# Fitting a helical minibinder to the FMN reductase NtaB

An arginine offers a binder a charge to pair with, a serine offers a hydrogen bond, and an aromatic ring offers a surface to cover. The site considered here, on the FMN reductase (NADH) NtaB from Alphaproteobacteria, mixed all of these with exposed stretches of backbone. The chemical problem was to match that patchwork with a single small fold, a minibinder of 73 residues.

Target sequence: MSRLTPFTQRELRDAFSRFATGVTVVTTRTETGPVGITANSFSSVSLDPPLVLWMPAKSSSRFAPFTECDRFAIHVMGSGQSAISNGFVKEADMFDSVQTTFAADGTPLIEDCLARFHCATHAVHDAGDHAIVVGKVLDAQHREGDPLIFAHGRYGGFAQA

Starting binder: FPDYTPEELLEILEEYYEILVEQKGNLDPEEYEELLEEARELFGYALFYANQEGMDEVAAEAVDMMEEIEAAQ

In silico complex, binder last:
């Protein structure tokens, strides 16, 4: 039985949505090929050692590849890249439709994203209906440009106040 | 929209799809733009909630439907 809380899941979901995020595509390789997943749960963690995290949902059909992999990449989407984001919402394997290379370890790398973090899995923690996947950054790249923003239930762009 | 599940939001978005794509000729320009903006908002919440909860098929259907709505402009 769930514990009674002073809020509903709908109230919590709405409160979560007030926090603007970027948009990422996380990639890895499986025995059957490359997979990707769109997520907005990215965070930086540490500079020394260089750590990042993101949080896949346990109910996603893509959960197992991303919690079982030893290598992955997190790609921060730029303002003009919502089609890539939407593609990986719809399908795990959209790599023929985007400019992709592969790292020496087989990790799929999406080209021309705003930032990219090629990672070794550092830790995976149980976090309720999600896992927290911590990555140790092996390589990082970035370019100039504005981020694709997700806020107020929408894709949007950065605007100075 | 906070009162709806991702599946309910998708069902509502489908109603907007029928109007905006299949019945577009029945709308004046102001009505069309108003409904389109409402559809964009519905899509974002459906996508956000479904994605957060790992409801891959709901999220994918929301994206498909909104892409068709945008293409019909």

All structures and effects on binding described here came from computation, not experiment. Each mutant was made from the best design so far, called the reference, and compared with it. Every change was made in the binder.

## The end of helix 2 and its neighbours

The first mutant carried Q52N, near the end of the binder's second helix, where the glutamine had a backbone hydrogen bond with target H130. The modelled interface improved, and this mutant became the reference. N52 kept that bond and added one to target N40, although binder G44 lost its backbone bond to target G153. Being one methylene shorter probably put the amide in a better place to meet N40.

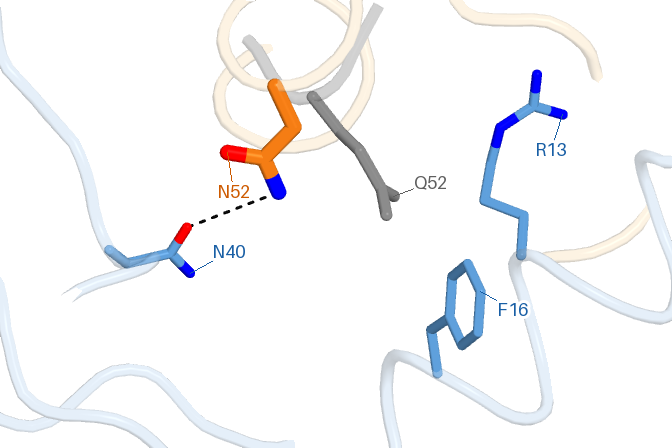
Q52N beside target R13, F16 and N40, with the old side chain in gray, the new one in orange and target residues in blue. Throughout, dashed lines are the polar contacts of just the one model drawn; the text follows the consensus of the predictions, so the two can differ.

P2I, E37K, E53D and D56Q came together. P2 lay lightly against target R10 and D14, while E37 and E53 formed salt bridges with target R154 and R13, respectively. D56 hydrogen-bonded to target S60 and S61. The combination was predicted to be strongly deleterious and was dropped. The binder could no longer be placed reliably, so there were no new contacts to read. Disturbing several acidic side chains on an arginine-rich site was a plausible cause.

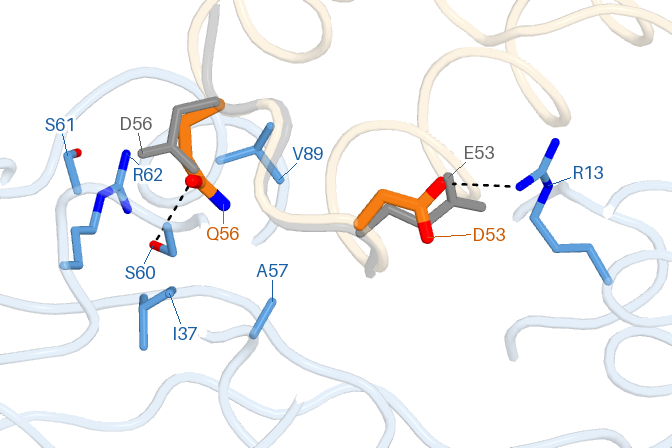
D56Q and E53D with target R13, I37, A57, S60, S61, R62 and V89.

F48H altered a phenylalanine that rested against target V23, N40, F150 and Y155. The change was predicted to be neutral, and the reference kept its phenylalanine. Of those partners, the histidine retained only F150, which suggested that the larger ring's broad hydrophobic contact was not essential.

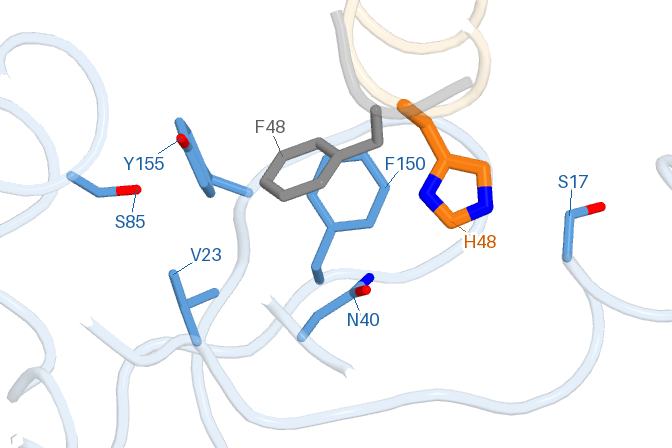
F48H among target S17, V23, N40, S85, F150 and Y155.

The next mutant combined Y45F, M55D, A59I and V63Y. Y45 lay against target H152 and G153, M55 had no stable partner, A59 grazed target V89, and V63 sat against target N86, V89 and K90. It underperformed badly in silico and was discarded. No dependable bound arrangement emerged. Extra bulk on helix 3 may have crowded the target, but the lost hydroxyl and added charge could also have contributed.

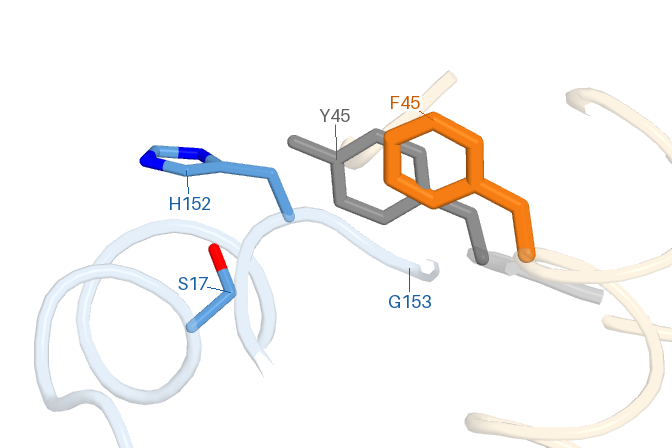
Y45F next to target S17, H152 and G153.

## The N-terminal loop and the face of helix 2

D3N removed the charge from a loop residue that only brushed target R10. This was predicted to be beneficial and was carried forward. N3 made a backbone hydrogen bond with target R10 and settled against target D14. The original aspartate had probably been repelled by D14, whereas a neutral amide of similar shape could come closer.

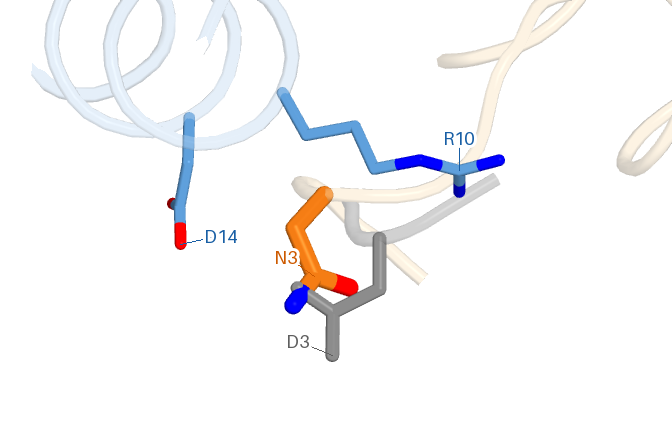
D3N with target R10 and D14.

Y4R, E8K, G44N and F48Y were tried as a set. Y4 skimmed target R10 and R13, E8 formed a salt bridge with R10, and G44, in this reference, again shared a backbone bond with target G153. F48 still lay against target V23, N40, F150 and Y155. The modelled interface deteriorated sharply, so the reference stood.

Neither R4 nor K8 found a lasting partner. N44 only grazed target F150 and Y155, and Y48 rested on target S17 and F150. The salt bridge from binder E37 to target R154 also disappeared. Placing positive charges near the target's arginines was a likely liability, though it could not be separated from the helix 2 changes.

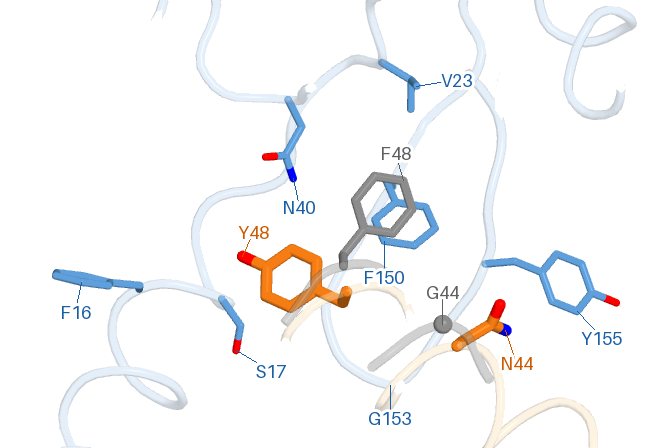
F48Y and G44N with target F16, S17, V23, N40, F150, G153 and Y155.

E41D shortened a glutamate that made glancing contact with target H152, G153 and R154. The mutant underperformed in silico and was not kept. Yet D41 gained a salt bridge with target R154, and binder G54 gained a backbone hydrogen bond to target S59. The contacts did not explain this result.

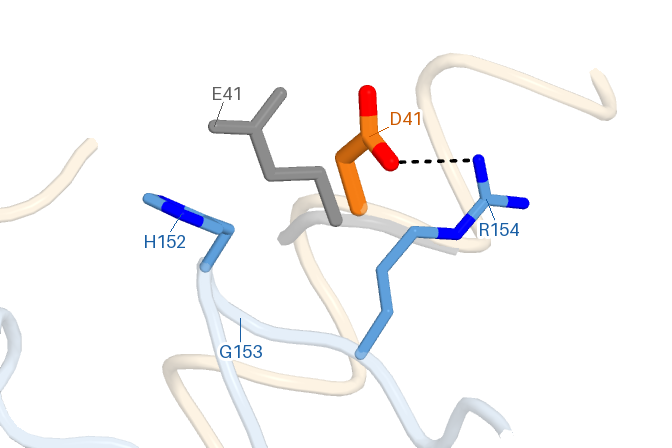
E41D near target H152, G153 and R154.

Another mutant brought together P2S, Y4M, Y17Q and F48H. P2 leaned on target D14, Y4 was at the fringe of target R10 and R13, and Y17 had no regular target contact. F48 covered target V23, N40, F150 and Y155. The mutant outperformed the reference in silico, and all four changes were carried forward.

S2 now hydrogen-bonded to target D14, while M4 and Q17 stayed as peripheral as their predecessors. H48 lay against target F150 and bonded to target N40, a partner that binder N52 gave up. Binder Y45 traded target H152 for F150, and binder R40 came up against target R154 despite their like charges. The new hydrogen bonds may have driven the gain, but no single change could be credited, and F48H alone had earlier been predicted to be neutral.

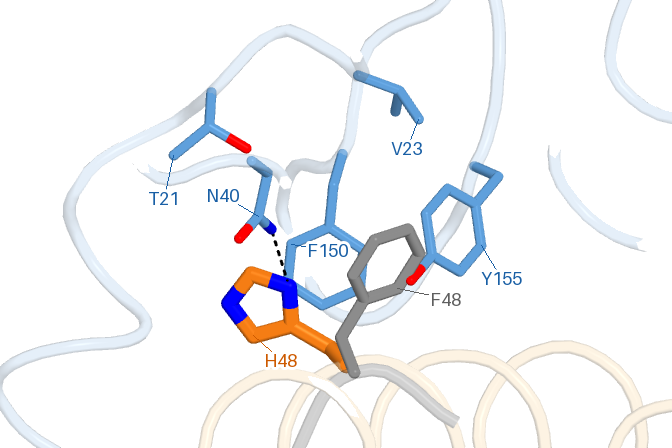
F48H with target T21, V23, N40, F150 and Y155.

S2P, I12V, R40K and N51H followed. S2 had its bond to target D14, I12 had no consistent contact, R40 adjoined target R154, and N51 hydrogen-bonded to the backbone of target T38. The set was predicted to be highly deleterious and was rejected. H51 preserved the backbone bond and rested on T38, but P2 merely brushed target R10, and neither V12 nor K40 engaged the target steadily. Binder Y45 and G54 also lost hydrogen bonds. Proline's lack of a hydrogen-bond donor for D14 may have been part of the cost.

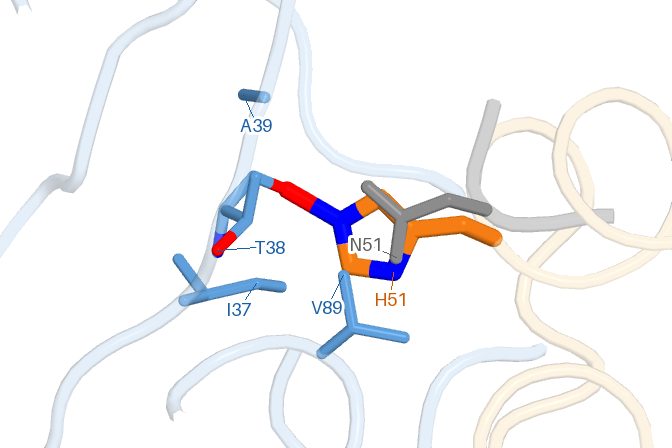
N51H beside target I37, T38, A39 and V89.

## Side chains along helices 2 and 3

E53L replaced a glutamate that had a salt bridge with target R13 and a backbone hydrogen bond to target S59. The modelled interface deteriorated greatly, and the glutamate stayed. Leucine kept the backbone bond but could not pair with the arginine, so the missing negative charge was the likeliest explanation.

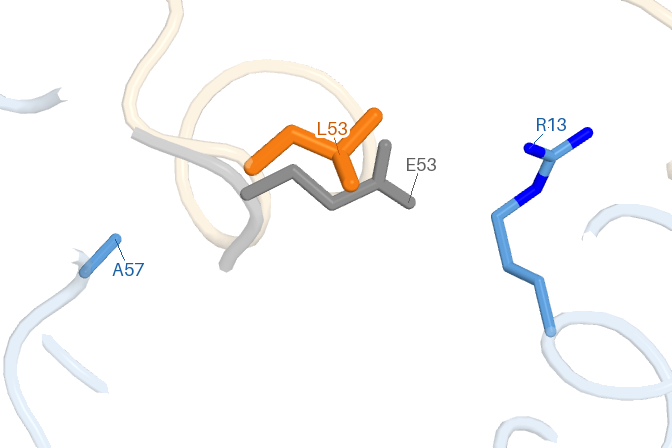
E53L with target R13 and A57.

Y45A removed a ring that lay across target F150 and G153, from a residue that also hydrogen-bonded to the G153 backbone. In silico, this mutant underperformed by a wide margin and was set aside. A45 still touched target G153 and bonded to it backbone to backbone, but it no longer reached F150. Binder Y49 also lost contact with target S17. A methyl group apparently covered too little of this surface.

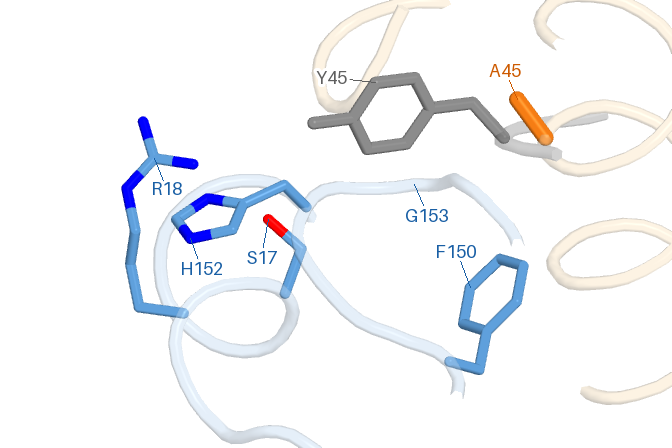
Y45A among target S17, R18, F150, H152 and G153.

V63Y was then tested alone, at the helix 3 position that nestled against target N86, V89 and K90. It was predicted to be strongly deleterious, and valine was retained. The tyrosine reached N86 and K90 but lost V89, while binder L47 shifted from target Y155 to N86. The large ring probably could not sit where the compact valine had, and so disturbed the neighbouring packing.

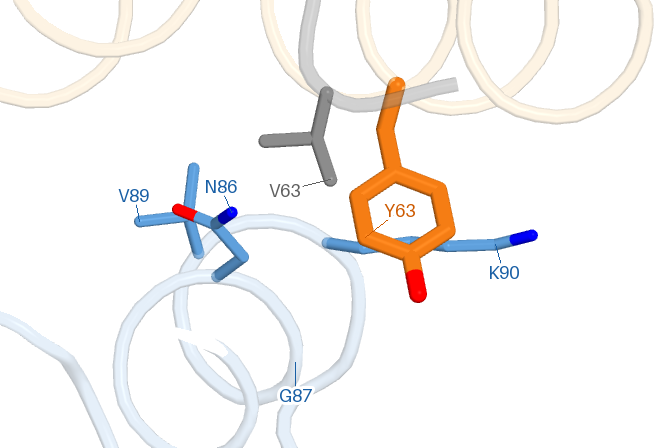
V63Y with target N86, G87, V89 and K90.

F43L changed a residue that made only faint contact with target N86 and Y155. The modelled interface deteriorated severely, leaving the reference as it was. L43 had no persistent target contact. Hydrogen bonds rearranged elsewhere, with some gained and those from binder S2 to target D14 and binder Y45 to target G153 lost. The phenylalanine's own contacts did not account for so large an effect, though it may have helped to position helix 2.

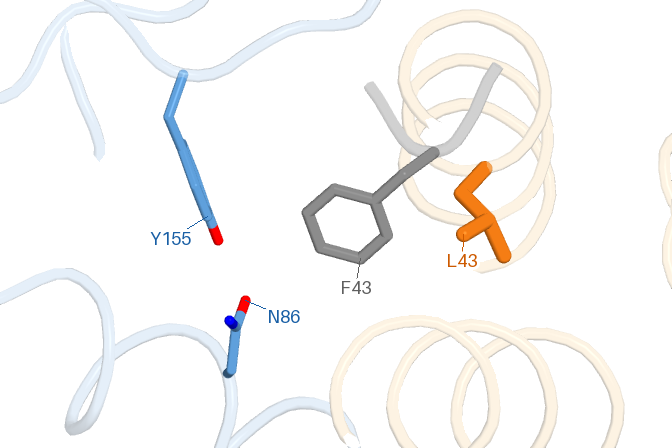
F43L near target N86 and Y155.

Y49T exchanged a tyrosine lying against target R13 and S17 for a short, branched side chain. This mutant heavily underperformed in silico and was dropped. T49 scarcely reached R13 and lost S17. The ring had probably supplied the reach needed to cover this target helix, and threonine is also less suited to a helical backbone.

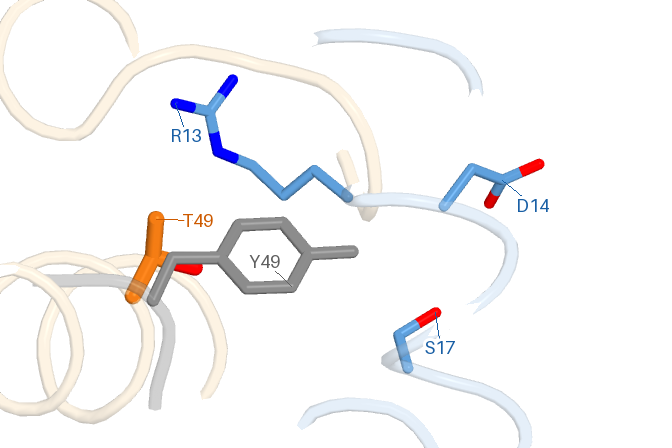
Y49T beside target R13, D14 and S17.

D56T altered the start of helix 3, where the aspartate hydrogen-bonded to target S60 and S61, including the S61 backbone. The change was predicted to be very deleterious and was not adopted. T56 made only marginal contact with target S60, S61 and R62. A carboxylate can accept several hydrogen bonds at once, and threonine's hydroxyl seemed unable to stand in for it on this serine loop.

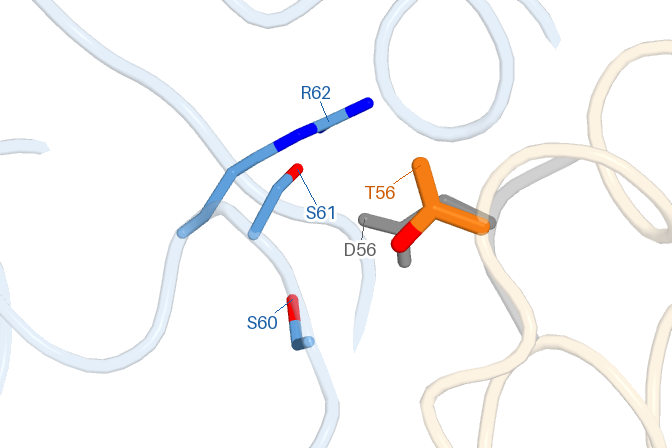
D56T with target S60, S61 and R62.

## Polar contacts in the loop and on helix 2

N3S changed the loop residue that held a backbone hydrogen bond with target R10. The modelled interface deteriorated, so asparagine remained. S3 kept the same bond, leaving no clear local explanation. Farther away, binder R40 left target R154 and binder Y45 moved from target F150 to H152, but similar shifts had accompanied unrelated changes and said little about serine itself.

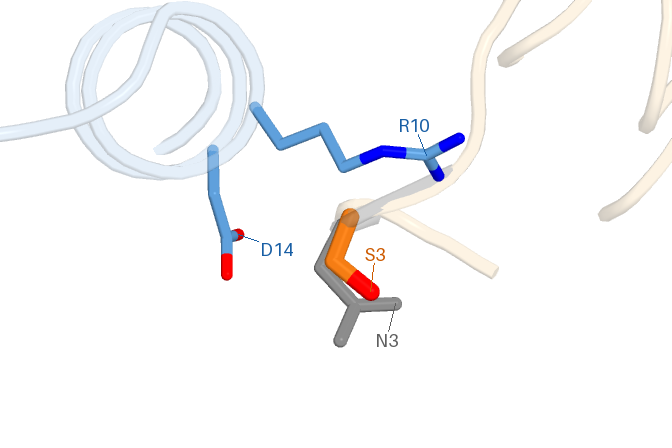
N3S next to target R10 and D14.

S2N, R40Q, N51Q and A59S were made together. S2 bonded to target D14, R40 rested on target R154, N51 bonded to the target T38 backbone, and A59 just reached target V89. The mutant underperformed substantially in silico and was discarded. Binder N2 and Q51 made only glancing contacts in place of the hydrogen bonds, Q40 had no steady partner, and binder S59 still grazed target V89. Binder E37 also lost its salt bridge to target R154. The longer side chains at positions 2 and 51 may have overshot their partners, although neither was tested alone.

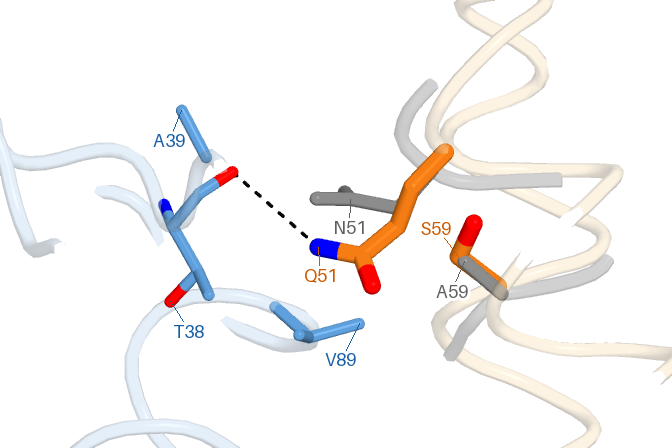
N51Q and A59S with target T38, A39 and V89.

F43L, L47N, Y49F and N51S all fell on helix 2. F43 skirted target N86 and Y155, L47 pressed against target V89 and Y155, Y49 covered target R13 and S17, and N51 bonded to the target T38 backbone. Together they were predicted to be severely deleterious, and none was kept. The complex was too uncertain for contacts to be assigned. F43L had been costly by itself, and a polar amide in place of the hydrophobic L47 may have added to the damage.

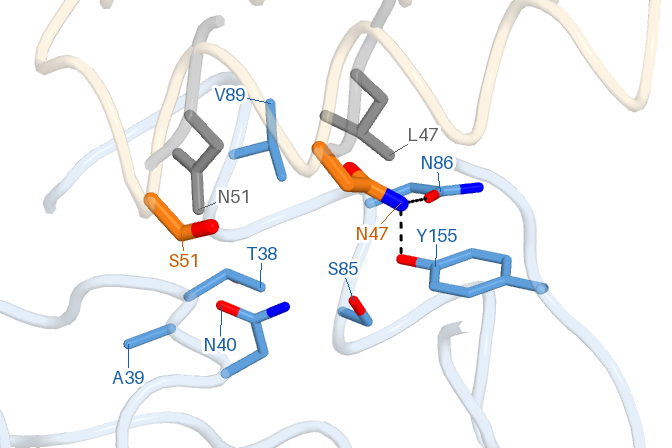
L47N and N51S among target T38, A39, N40, S85, N86, V89 and Y155.

## The interface as a whole

The best design overall was the mutant that added P2S, Y4M, Y17Q and F48H to the earlier Q52N and D3N. It far outperformed the starting binder in silico, and its interface was predicted with confidence.

Final sequence: FSNMTPEELLEILEEYQEILVEQKGNLDPEEYEELLEEARELFGYALHYANNEGMDEVAAEAVDMMEEIEAAQ

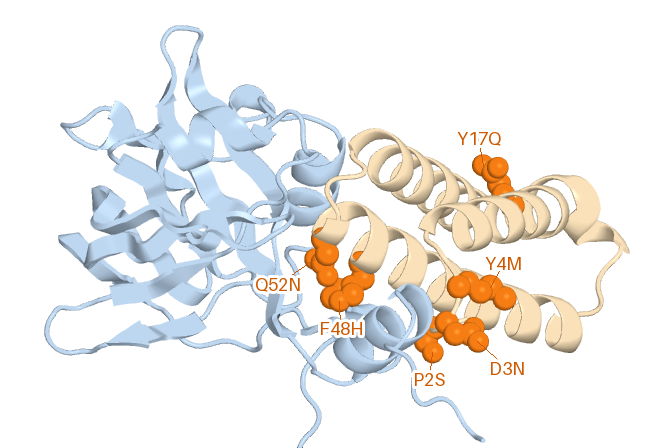
The whole final complex, with the target in pale blue, the binder in pale orange and the side chains that differ from the start as orange spheres.

The predictions favored a binder that met the target's basic residues with well-placed acids: E8 for target R10, E37 for R154, E53 for R13, and D64 and E67 for K90. Of these, only E53 was probed alone. Another acid, binder D56, suited the loop at target S60 and S61. Near target D14, the preference was for neutral polar residues, with asparagine at binder position 3 and, less certainly, serine at position 2.

Along helix 2, the predictions favored aromatic rings at binder positions 43, 45 and 49, with L47 lying against target V89 and Y155. Position 48 accepted either phenylalanine or histidine. Asparagine was preferred to glutamine at position 52, and the asparagine at 51 reached the target T38 backbone. On helix 3, a compact valine at position 63 fitted against target N86, V89 and K90.

The changes to avoid, according to the predictions, were trimming the rings at 43, 45 or 49, removing the carboxylates at 53 or 56, shortening E41, and putting a bulky ring at 63. Turning the binder's salt-bridging glutamates into lysines also looked unfavorable, although that evidence came only from mutants with several changes.